# Nanobody design against the probable GTP-binding protein EngB

Target, the probable GTP-binding protein EngB from Mesoaciditogaceae: MVSMMFVKKVELDVDAHRPEAFPEPLEGEIIFAGRSNVGKSSLLNAVFGKEMARTSSEPGKTRSLLFFKVNDLYYFIDFPGYGYAKTSKVERMKWQSLIDAYFSAKRQINAIVLLIDSRIPDQRSDLEAFDFFKNMGDVLLVLTKTDKLKNAEIEKKIKIVEKDFWGARKILPVSVLRKDGLKDLDGALEEFLKS

Starting nanobody, numbered sequentially rather than by an antibody scheme: DVQLQESGGGLVQAGGSLRLSCAASGSVDNLLAMGWWRQAPGKEREFVARIINLVYIKLADSVKGRFTISIDSAENTLALQMNRLKPEDTAVYYCFAATFTVYWGQGTQVTVSS

The two are predicted to dock like this:
Amino acid sequence: MVSMMFVKKVELDVDAHRPEAFPEPLEGEIIFAGRSNVGKSSLLNAVFGKEMARTSSEPGKTRSLLFFKVNDLYYFIDFPGYGYAKTSKVERMKWQSLIDAYFSAKRQINAIVLLIDSRIPDQRSDLEAFDFFKNMGDVLLVLTKTDKLKNAEIEKKIKIVEKDFWGARKILPVSVLRKDGLKDLDGALEEFLKS
Amino acid sequence: DVQLQESGGGLVQAGGSLRLSCAASGSVDNLLAMGWWRQAPGKEREFVARIINLVYIKLADSVKGRFTISIDSAENTLALQMNRLKPEDTAVYYCFAATFTVYWGQGTQVTVSS
Repeated sequence: MVSMMFVKKVELDVDAHRPEAFPEPLEGEIIFAGRSNVGKSSLLNAVFGKEMARTSSEPGKTRSLLFFKVNDLYYFIDFPGYGYAKTSKVERMKWQSLIDAYFSAKRQINAIVLLIDSRIPDQRSDLEAFDFFKNMGDVLLVLTKTDKLKNAEIEKKIKIVEKDFWGARKILPVSVLRKDGLKDLDGALEEFLKS
Repeated sequence: DVQLQESGGGLVQAGGSLRLSCAASGSVDNLLAMGWWRQAPGKEREFVARIINLVYIKLADSVKGRFTISIDSAENTLALQMNRLKPEDTAVYYCFAATFTVYWGQGTQVTVSS
């Protein structure tokens, strides 16, 4: 039997710039988060099997939560990127306010997928985001851009991440470009939604 | 900023009970979650329990049926009732409180003797 992709159907349901636009909860939700330019949109498109999430060359541009309805039963939620150094204090506060509103909205959070650039896995903004997210739900760490590293380097980076990001439920190296790790990611997403 | 004051740790015999408390003060109006992690000697730190939005409770599988978490929202005081304690529950217990920023207590030692 050929292993199947978990995502059979996907549509962008809501582009929420304000909390009042958040859709009613479904059977479960997975959050996708990470620094601006970590490759989150590319990862989402790979998980969806089609071009749904836009990539952007301008960091910090997304100021909304994108609610992708998956298999008519779940939301995969694309969070705005964090950690762009040129972001104004006002824009940072808006980002924080929207994220706070999501977590205040009494939603079932099955997992939080936190994307970390495998080349620089110990950035302070990632550690701070992880500390927050691990206390809000189960965190799956996805090490992106592993195509930029040799296999021995990847193993080294995983050891750093295991130490610095203690409490993560799972750590997966992924390369969208090489299509490495995507099957494992797909299986993990299904597993979190069933639990 | 949020400040956390933990209390209630100590030494107890196996089968006994302890109640941990964690009082949050300071900028507490926007707290999203409070909870506990623990670290046993020589082991990785592990999740114990949390409350999100004062209503959504999650307990680690290892403590379900034995531990109860609750919060007094008027005083922003978190409690962890620990019953039928086992030597394996011996650890430093860390309270946390989260807005977007996560605040940690200093930890309180729980020791369960056999």

All structures and binding effects described here were predicted by a model, and none was measured experimentally.

## Round 1: A33L and F96L

A33L with F96L scored below the starting design. The nanobody's A33, in CDR1, had rested against target M136, and F96, in CDR3, against the adjacent helical residue N135. The variant could not be placed reliably, so it was unclear whether extra bulk at 33 or loss of the ring at 96 was responsible.

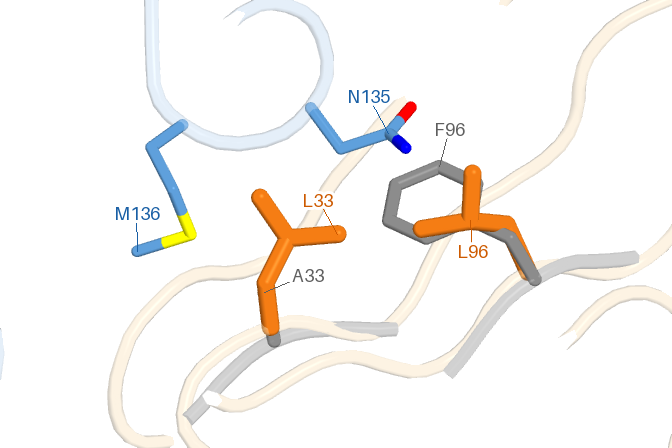
A33L and F96L overlaid on the earlier pose, with old side chains in gray, new ones in orange, and target N135 and M136 in blue. These views use one predicted model apiece and draw its polar contacts as dashes; a bond that most other predictions lack is treated as absent in the text.

## Round 2: R50Q and V102Y

The replacements R50Q and V102Y were predicted to be strongly deleterious relative to the start. R50, in CDR2, had lain against target M136 and G137, while V102, in CDR3, had met target D131. No dependable binding geometry emerged. The shorter, uncharged glutamine may have lacked arginine's reach, or tyrosine may have been too large.

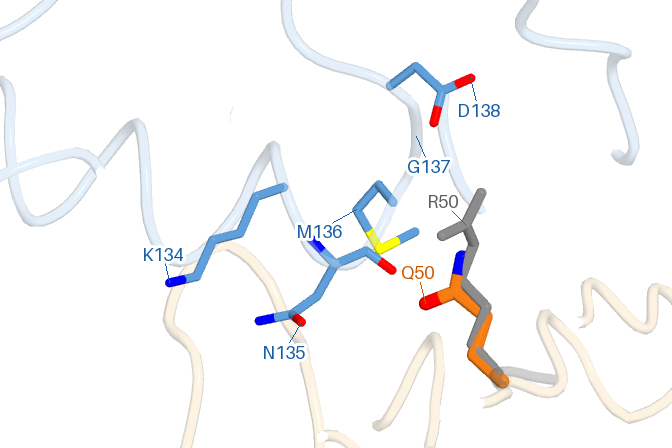
R50Q overlaid on the earlier pose, beside target residues K134 to D138.

## Round 3: F96L and A98Y

Combining F96L with A98Y in CDR3 gave a variant that scored far below the start. F96 had contacted target N135, whereas A98 had no consistent partner. The new complex was too uncertain to interpret, although a tyrosine in place of a small alanine could have crowded the loop.

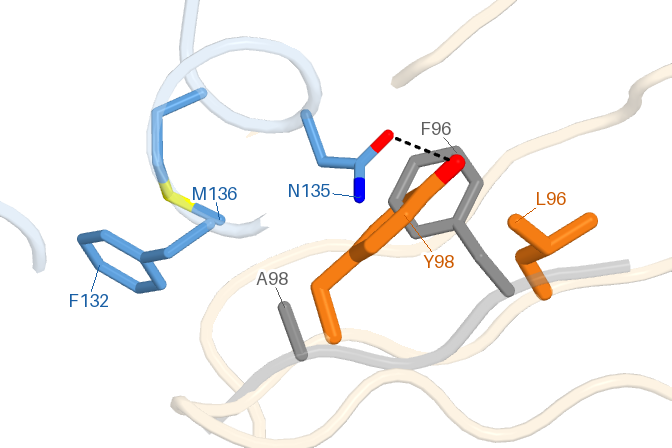
A98Y and F96L with target F132, N135 and M136.

## Round 4: Y56E and F100W

Y56E and F100W together were predicted to be highly beneficial, and both were carried forward in the new best design so far. In CDR3, F100 had contacted target Q96, I99, D100 and F132. W100 kept F132 and otherwise settled against target W95, A129 and F133, a more hydrophobic set of helical residues.

In CDR2, Y56 had packed against target K106 and hydrogen-bonded to its backbone, whereas E56 only grazed target F103, K106 and R107. The broad indole plausibly covered the nonpolar patch better than a phenyl ring, but glutamate near two basic residues may also have helped. Neither replacement was tested alone.

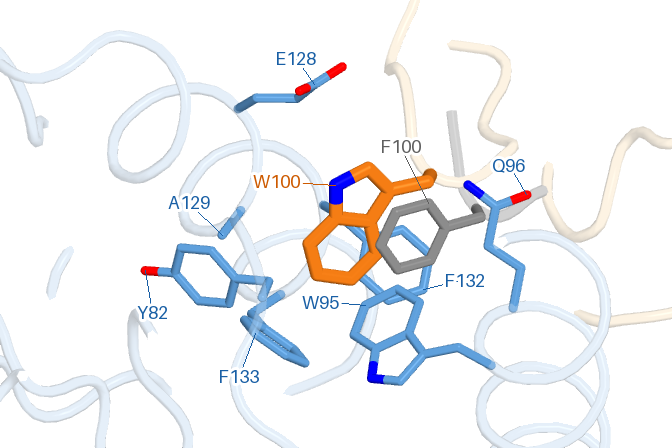
F100W among target Y82, W95, Q96, E128, A129, F132 and F133.

## Round 5: F96A and T99I

With F96A and T99I, the nanobody scored far below the round 4 design, the best so far. Alanine removed the ring that had lain on target N135, and isoleucine replaced a polar CDR3 residue that had only brushed target F132. Lost packing at 96 was a possible cause, though the variant had no trustworthy pose to confirm it.

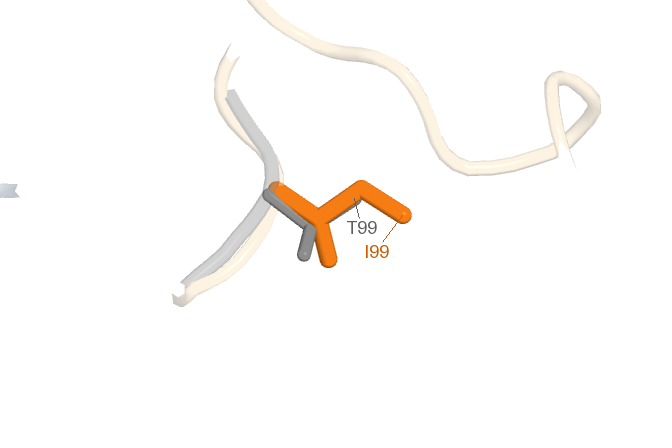
T99I overlaid on the earlier pose, with no target residue near enough to be drawn.

## Round 6: A33V and R50K

A33V plus R50K was predicted to be severely damaging to the round 4 design. Both original residues had touched target M136, and R50 had also hydrogen-bonded to its backbone. The variant's placement was uncertain. Lysine kept the positive charge but lacked the flat guanidinium group, which may have mattered, as may valine's added bulk.

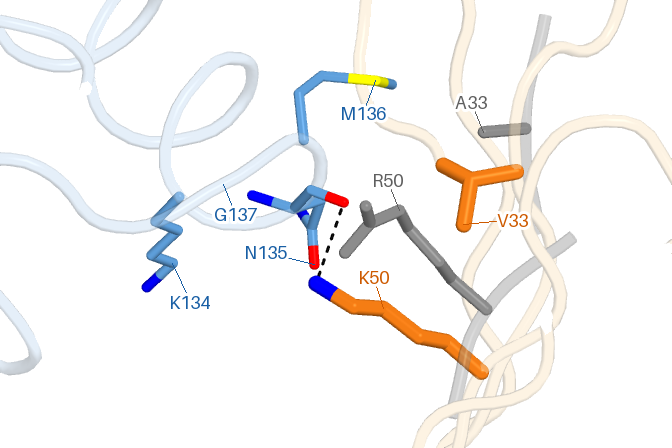
R50K and A33V beside target K134, N135, M136 and G137.

## Round 7: R50L and V55W

The CDR2 pair R50L and V55W scored far below the best design so far. Leucine's side chain could not supply the hydrogen bond that R50 had made to the backbone of target M136, and tryptophan put a large ring where V55 had met target K106. Either could have disturbed the interface, which was not modelled with confidence.

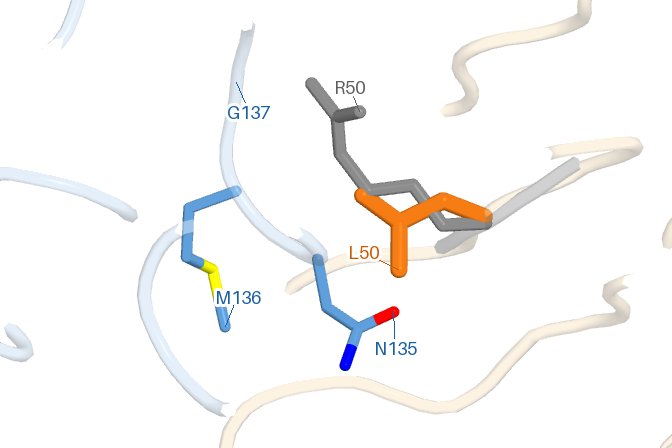
R50L overlaid on the earlier pose, near target N135, M136 and G137.

## Round 8: W100F and T101G

W100F and T101G were predicted to be highly deleterious compared with the round 4 design. W100 had engaged target W95, A129, F132 and F133, but the restored phenylalanine contacted only target Q96. Position 101 had no stable partner before or after. Elsewhere, the nanobody's A98 gained contact with target F132, and V55 lost target K106.

Because E56 was still present, this result supported a role for tryptophan in the round 4 gain. Glycine might also have loosened CDR3, however, so the loss could not be assigned to position 100 alone.

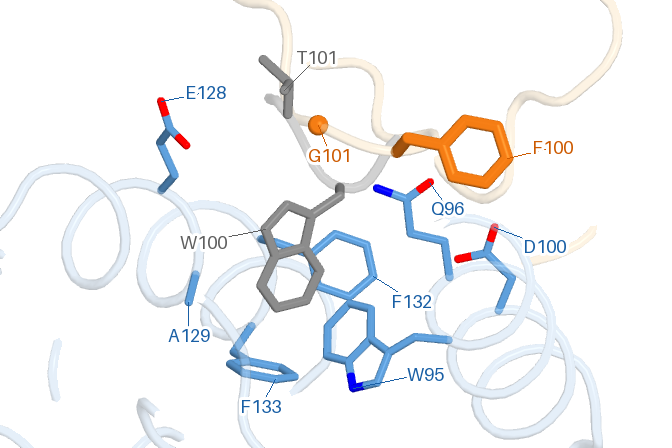
W100F and T101G with target residues including W95, Q96, A129, F132 and F133.

## Round 9: N53H and F96D

A variant carrying N53H and F96D scored far below the best design so far. N53, in CDR2, had sat against target S104, and F96 against target N135. No reliable complex was obtained. Putting a charged aspartate in a packed aromatic position could have been costly, and histidine may have fitted poorly beside the target helix.

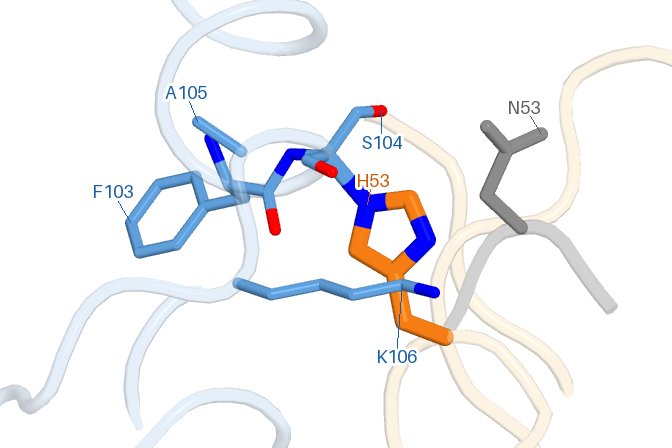
N53H next to target F103, S104, A105 and K106.

## Round 10: L32I and V102I

L32I with V102I was predicted to be very damaging to the round 4 design. L32, in CDR1, had spanned target D100, F132 and M136, while V102 had touched target D131 and F132. Both replacements preserved hydrophobicity, which suggested that exact shape mattered at one or both sites. The pose was too uncertain for contacts to explain the loss.

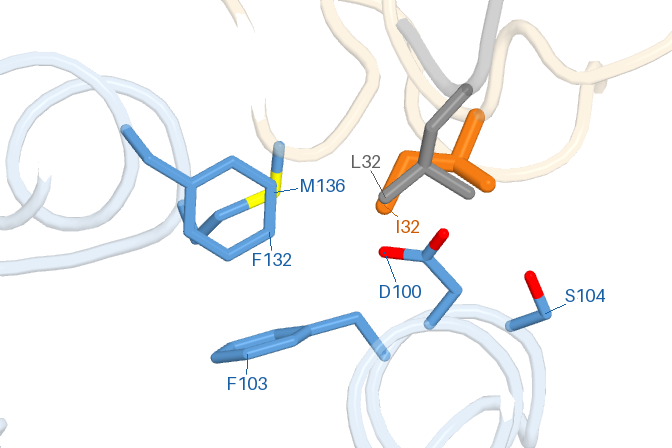
L32I with target D100, F103, S104, F132 and M136.

## Round 11: W100S and V102H

After the replacements W100S and V102H, the nanobody scored far below the best design so far. Small, polar serine removed the indole that had covered target W95, A129, F132 and F133. Histidine brought a polar ring to the site beside target D131 and F132. Loss of nonpolar packing was a reasonable inference, although the new contacts could not be established.

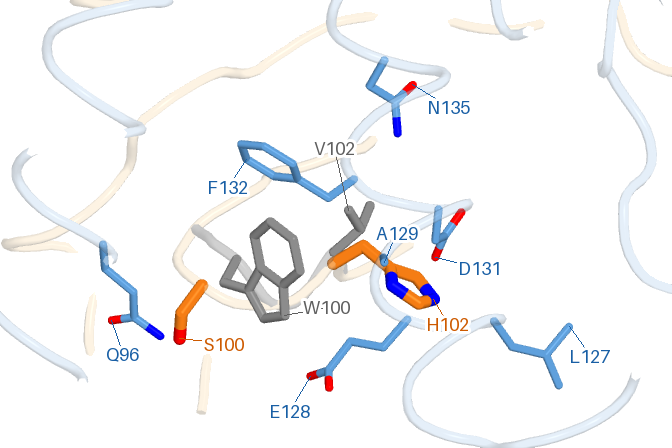
W100S and V102H overlaid on the earlier pose, near target residues including Q96, A129, D131 and F132.

## Round 12: N53F and A98I

N53F and A98I were predicted to be strongly deleterious against the round 4 design. N53 had contacted target S104, and A98 had just reached target M136. Both became larger and more hydrophobic, and the variant found no well-defined position on the target. There may have been too little room at one or both sites.

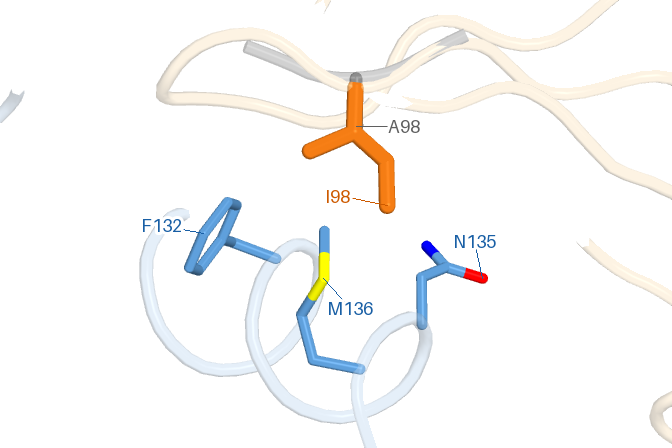
A98I overlaid on the earlier pose, beside target F132, N135 and M136.

## Round 13: F96Q and V102N

F96Q paired with V102N scored far below the best design so far. Polar amides replaced the CDR3 side chains that had packed against target N135 and against target D131 and F132, respectively. The binding mode was unresolved, but the result suggested that a polar target residue does not necessarily call for a polar partner.

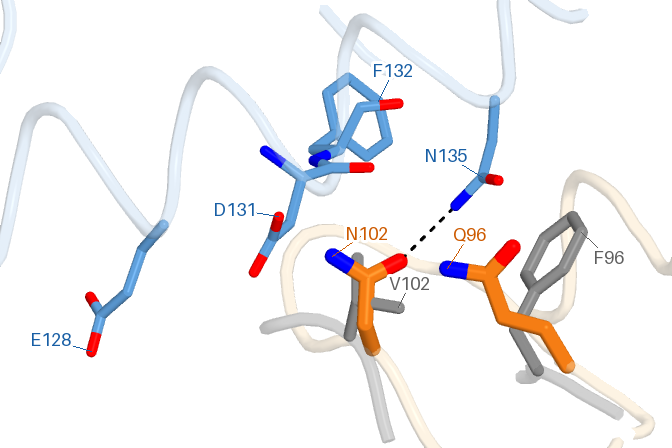
V102N and F96Q with target E128, D131, F132 and N135.

## Round 14: R50M and E56Y

R50M and the reversion E56Y were predicted to be severely damaging to the round 4 design. Methionine offered a long side chain but no substitute for R50's hydrogen bond to the backbone of target M136. Tyrosine removed the negative charge near target K106 and R107. No credible pose was found, though the starting design had accommodated Y56, which made position 50 the likelier cause.

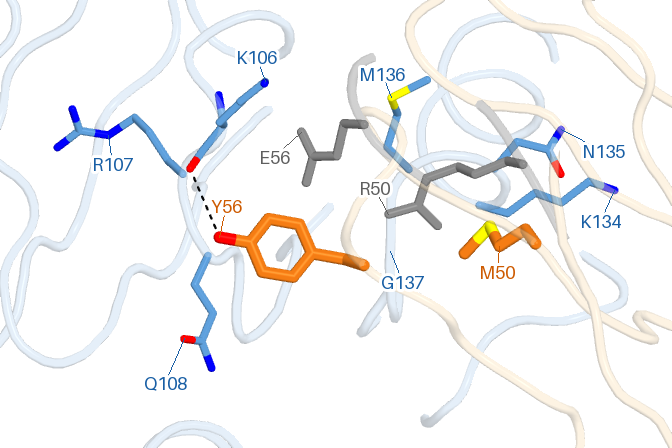
R50M and E56Y with target K106 to Q108 and K134 to G137.

## Round 15: V55D and E56N

V55D with E56N was predicted to be advantageous over the round 4 design, and both were kept alongside W100 in the new best design so far. V55 had simply packed against K106 in a target loop, and D55 retained that contact while adding a salt bridge. N56 packed against the same lysine, which E56 had only skimmed.

Elsewhere, the nanobody's N53 gained a hydrogen bond to target S104, and K58 formed a salt bridge with target D138. R50 stopped packing against target M136 but still hydrogen-bonded to the backbone there. Better charge pairing across CDR2 probably contributed, although the effects of the two replacements could not be separated.

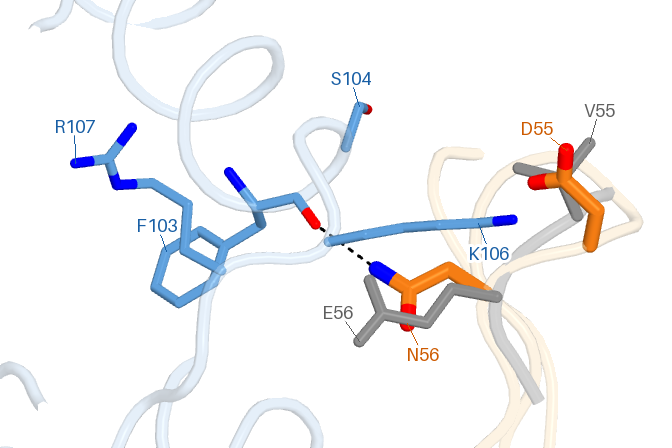
E56N and V55D beside target F103, S104, K106 and R107.

## Round 16: N30K and K58R

N30K and K58R were predicted to be neutral, and the round 15 design remained the best so far. Position 30, in CDR1, made no lasting target contact with either side chain. R58 gave up the salt bridge to target D138, instead hydrogen-bonding to the backbone of target I109 and resting against target G137. The new contacts may have roughly offset the lost one.

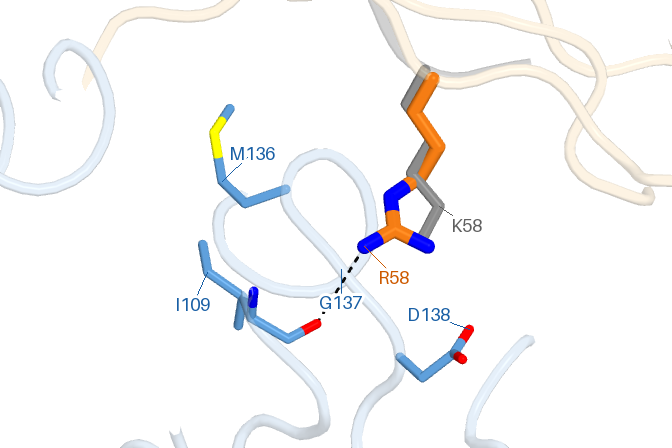
K58R with target I109, M136, G137 and D138.

## Round 17: L32Y and R50Y

The L32Y and R50Y variant scored far below the round 15 design. L32 had fitted among target D100, F132 and M136, and R50 had hydrogen-bonded to the backbone of target N135 and M136. The complex could not be modelled reliably. A rigid ring may have crowded the first site or failed to reproduce arginine's bonds at the second.

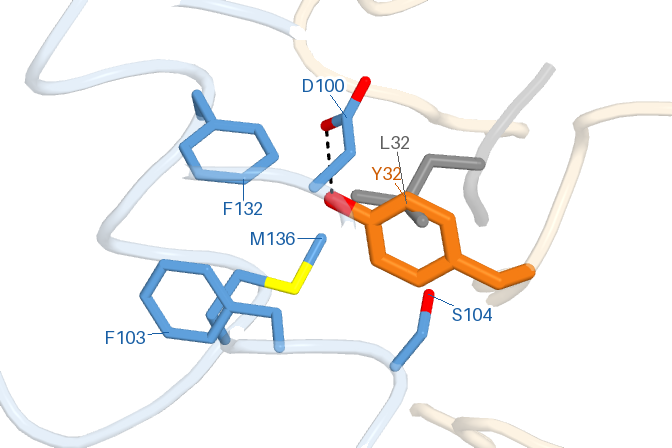
L32Y among target D100, F103, S104, F132 and M136.

## Final design

The best design overall came from round 15. It carried V55D, Y56N and F100W relative to the start, scored far above it, and had a confidently predicted interface.

Final sequence: DVQLQESGGGLVQAGGSLRLSCAASGSVDNLLAMGWWRQAPGKEREFVARIINLDNIKLADSVKGRFTISIDSAENTLALQMNRLKPEDTAVYYCFAATWTVYWGQGTQVTVSS

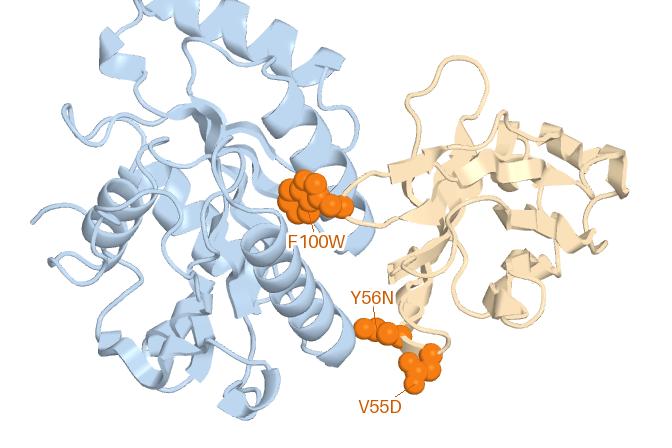
The final complex, with the target in pale blue, the nanobody in pale orange, and the side chains changed by V55D, Y56N and F100W as orange spheres.

## What this target wants from a binder

The predictions favored closely fitted nonpolar side chains against the target's helices. Tryptophan at nanobody position 100 covered target Y82, W95, A129, F132 and F133. L32, I52, F96 and V102 packed along the target's D131 to M136 stretch, and the untested framework residues W37, R45 and W104 met target W166.

In CDR2, they favored matched polar groups: R50 for the backbone of target N135 and M136, N53 for target S104, and D55 with N56 for target K106. Either lysine or arginine appeared to be tolerated at 58.

The predictions disfavored every variant that replaced L32, R50, N53, F96, W100 or V102, or enlarged A33 or A98, even when the chemistry was conservative. Since all replacements came in pairs, these preferences remained inferences, best supported at R50, F96 and V102, where several different side chains each accompanied a loss.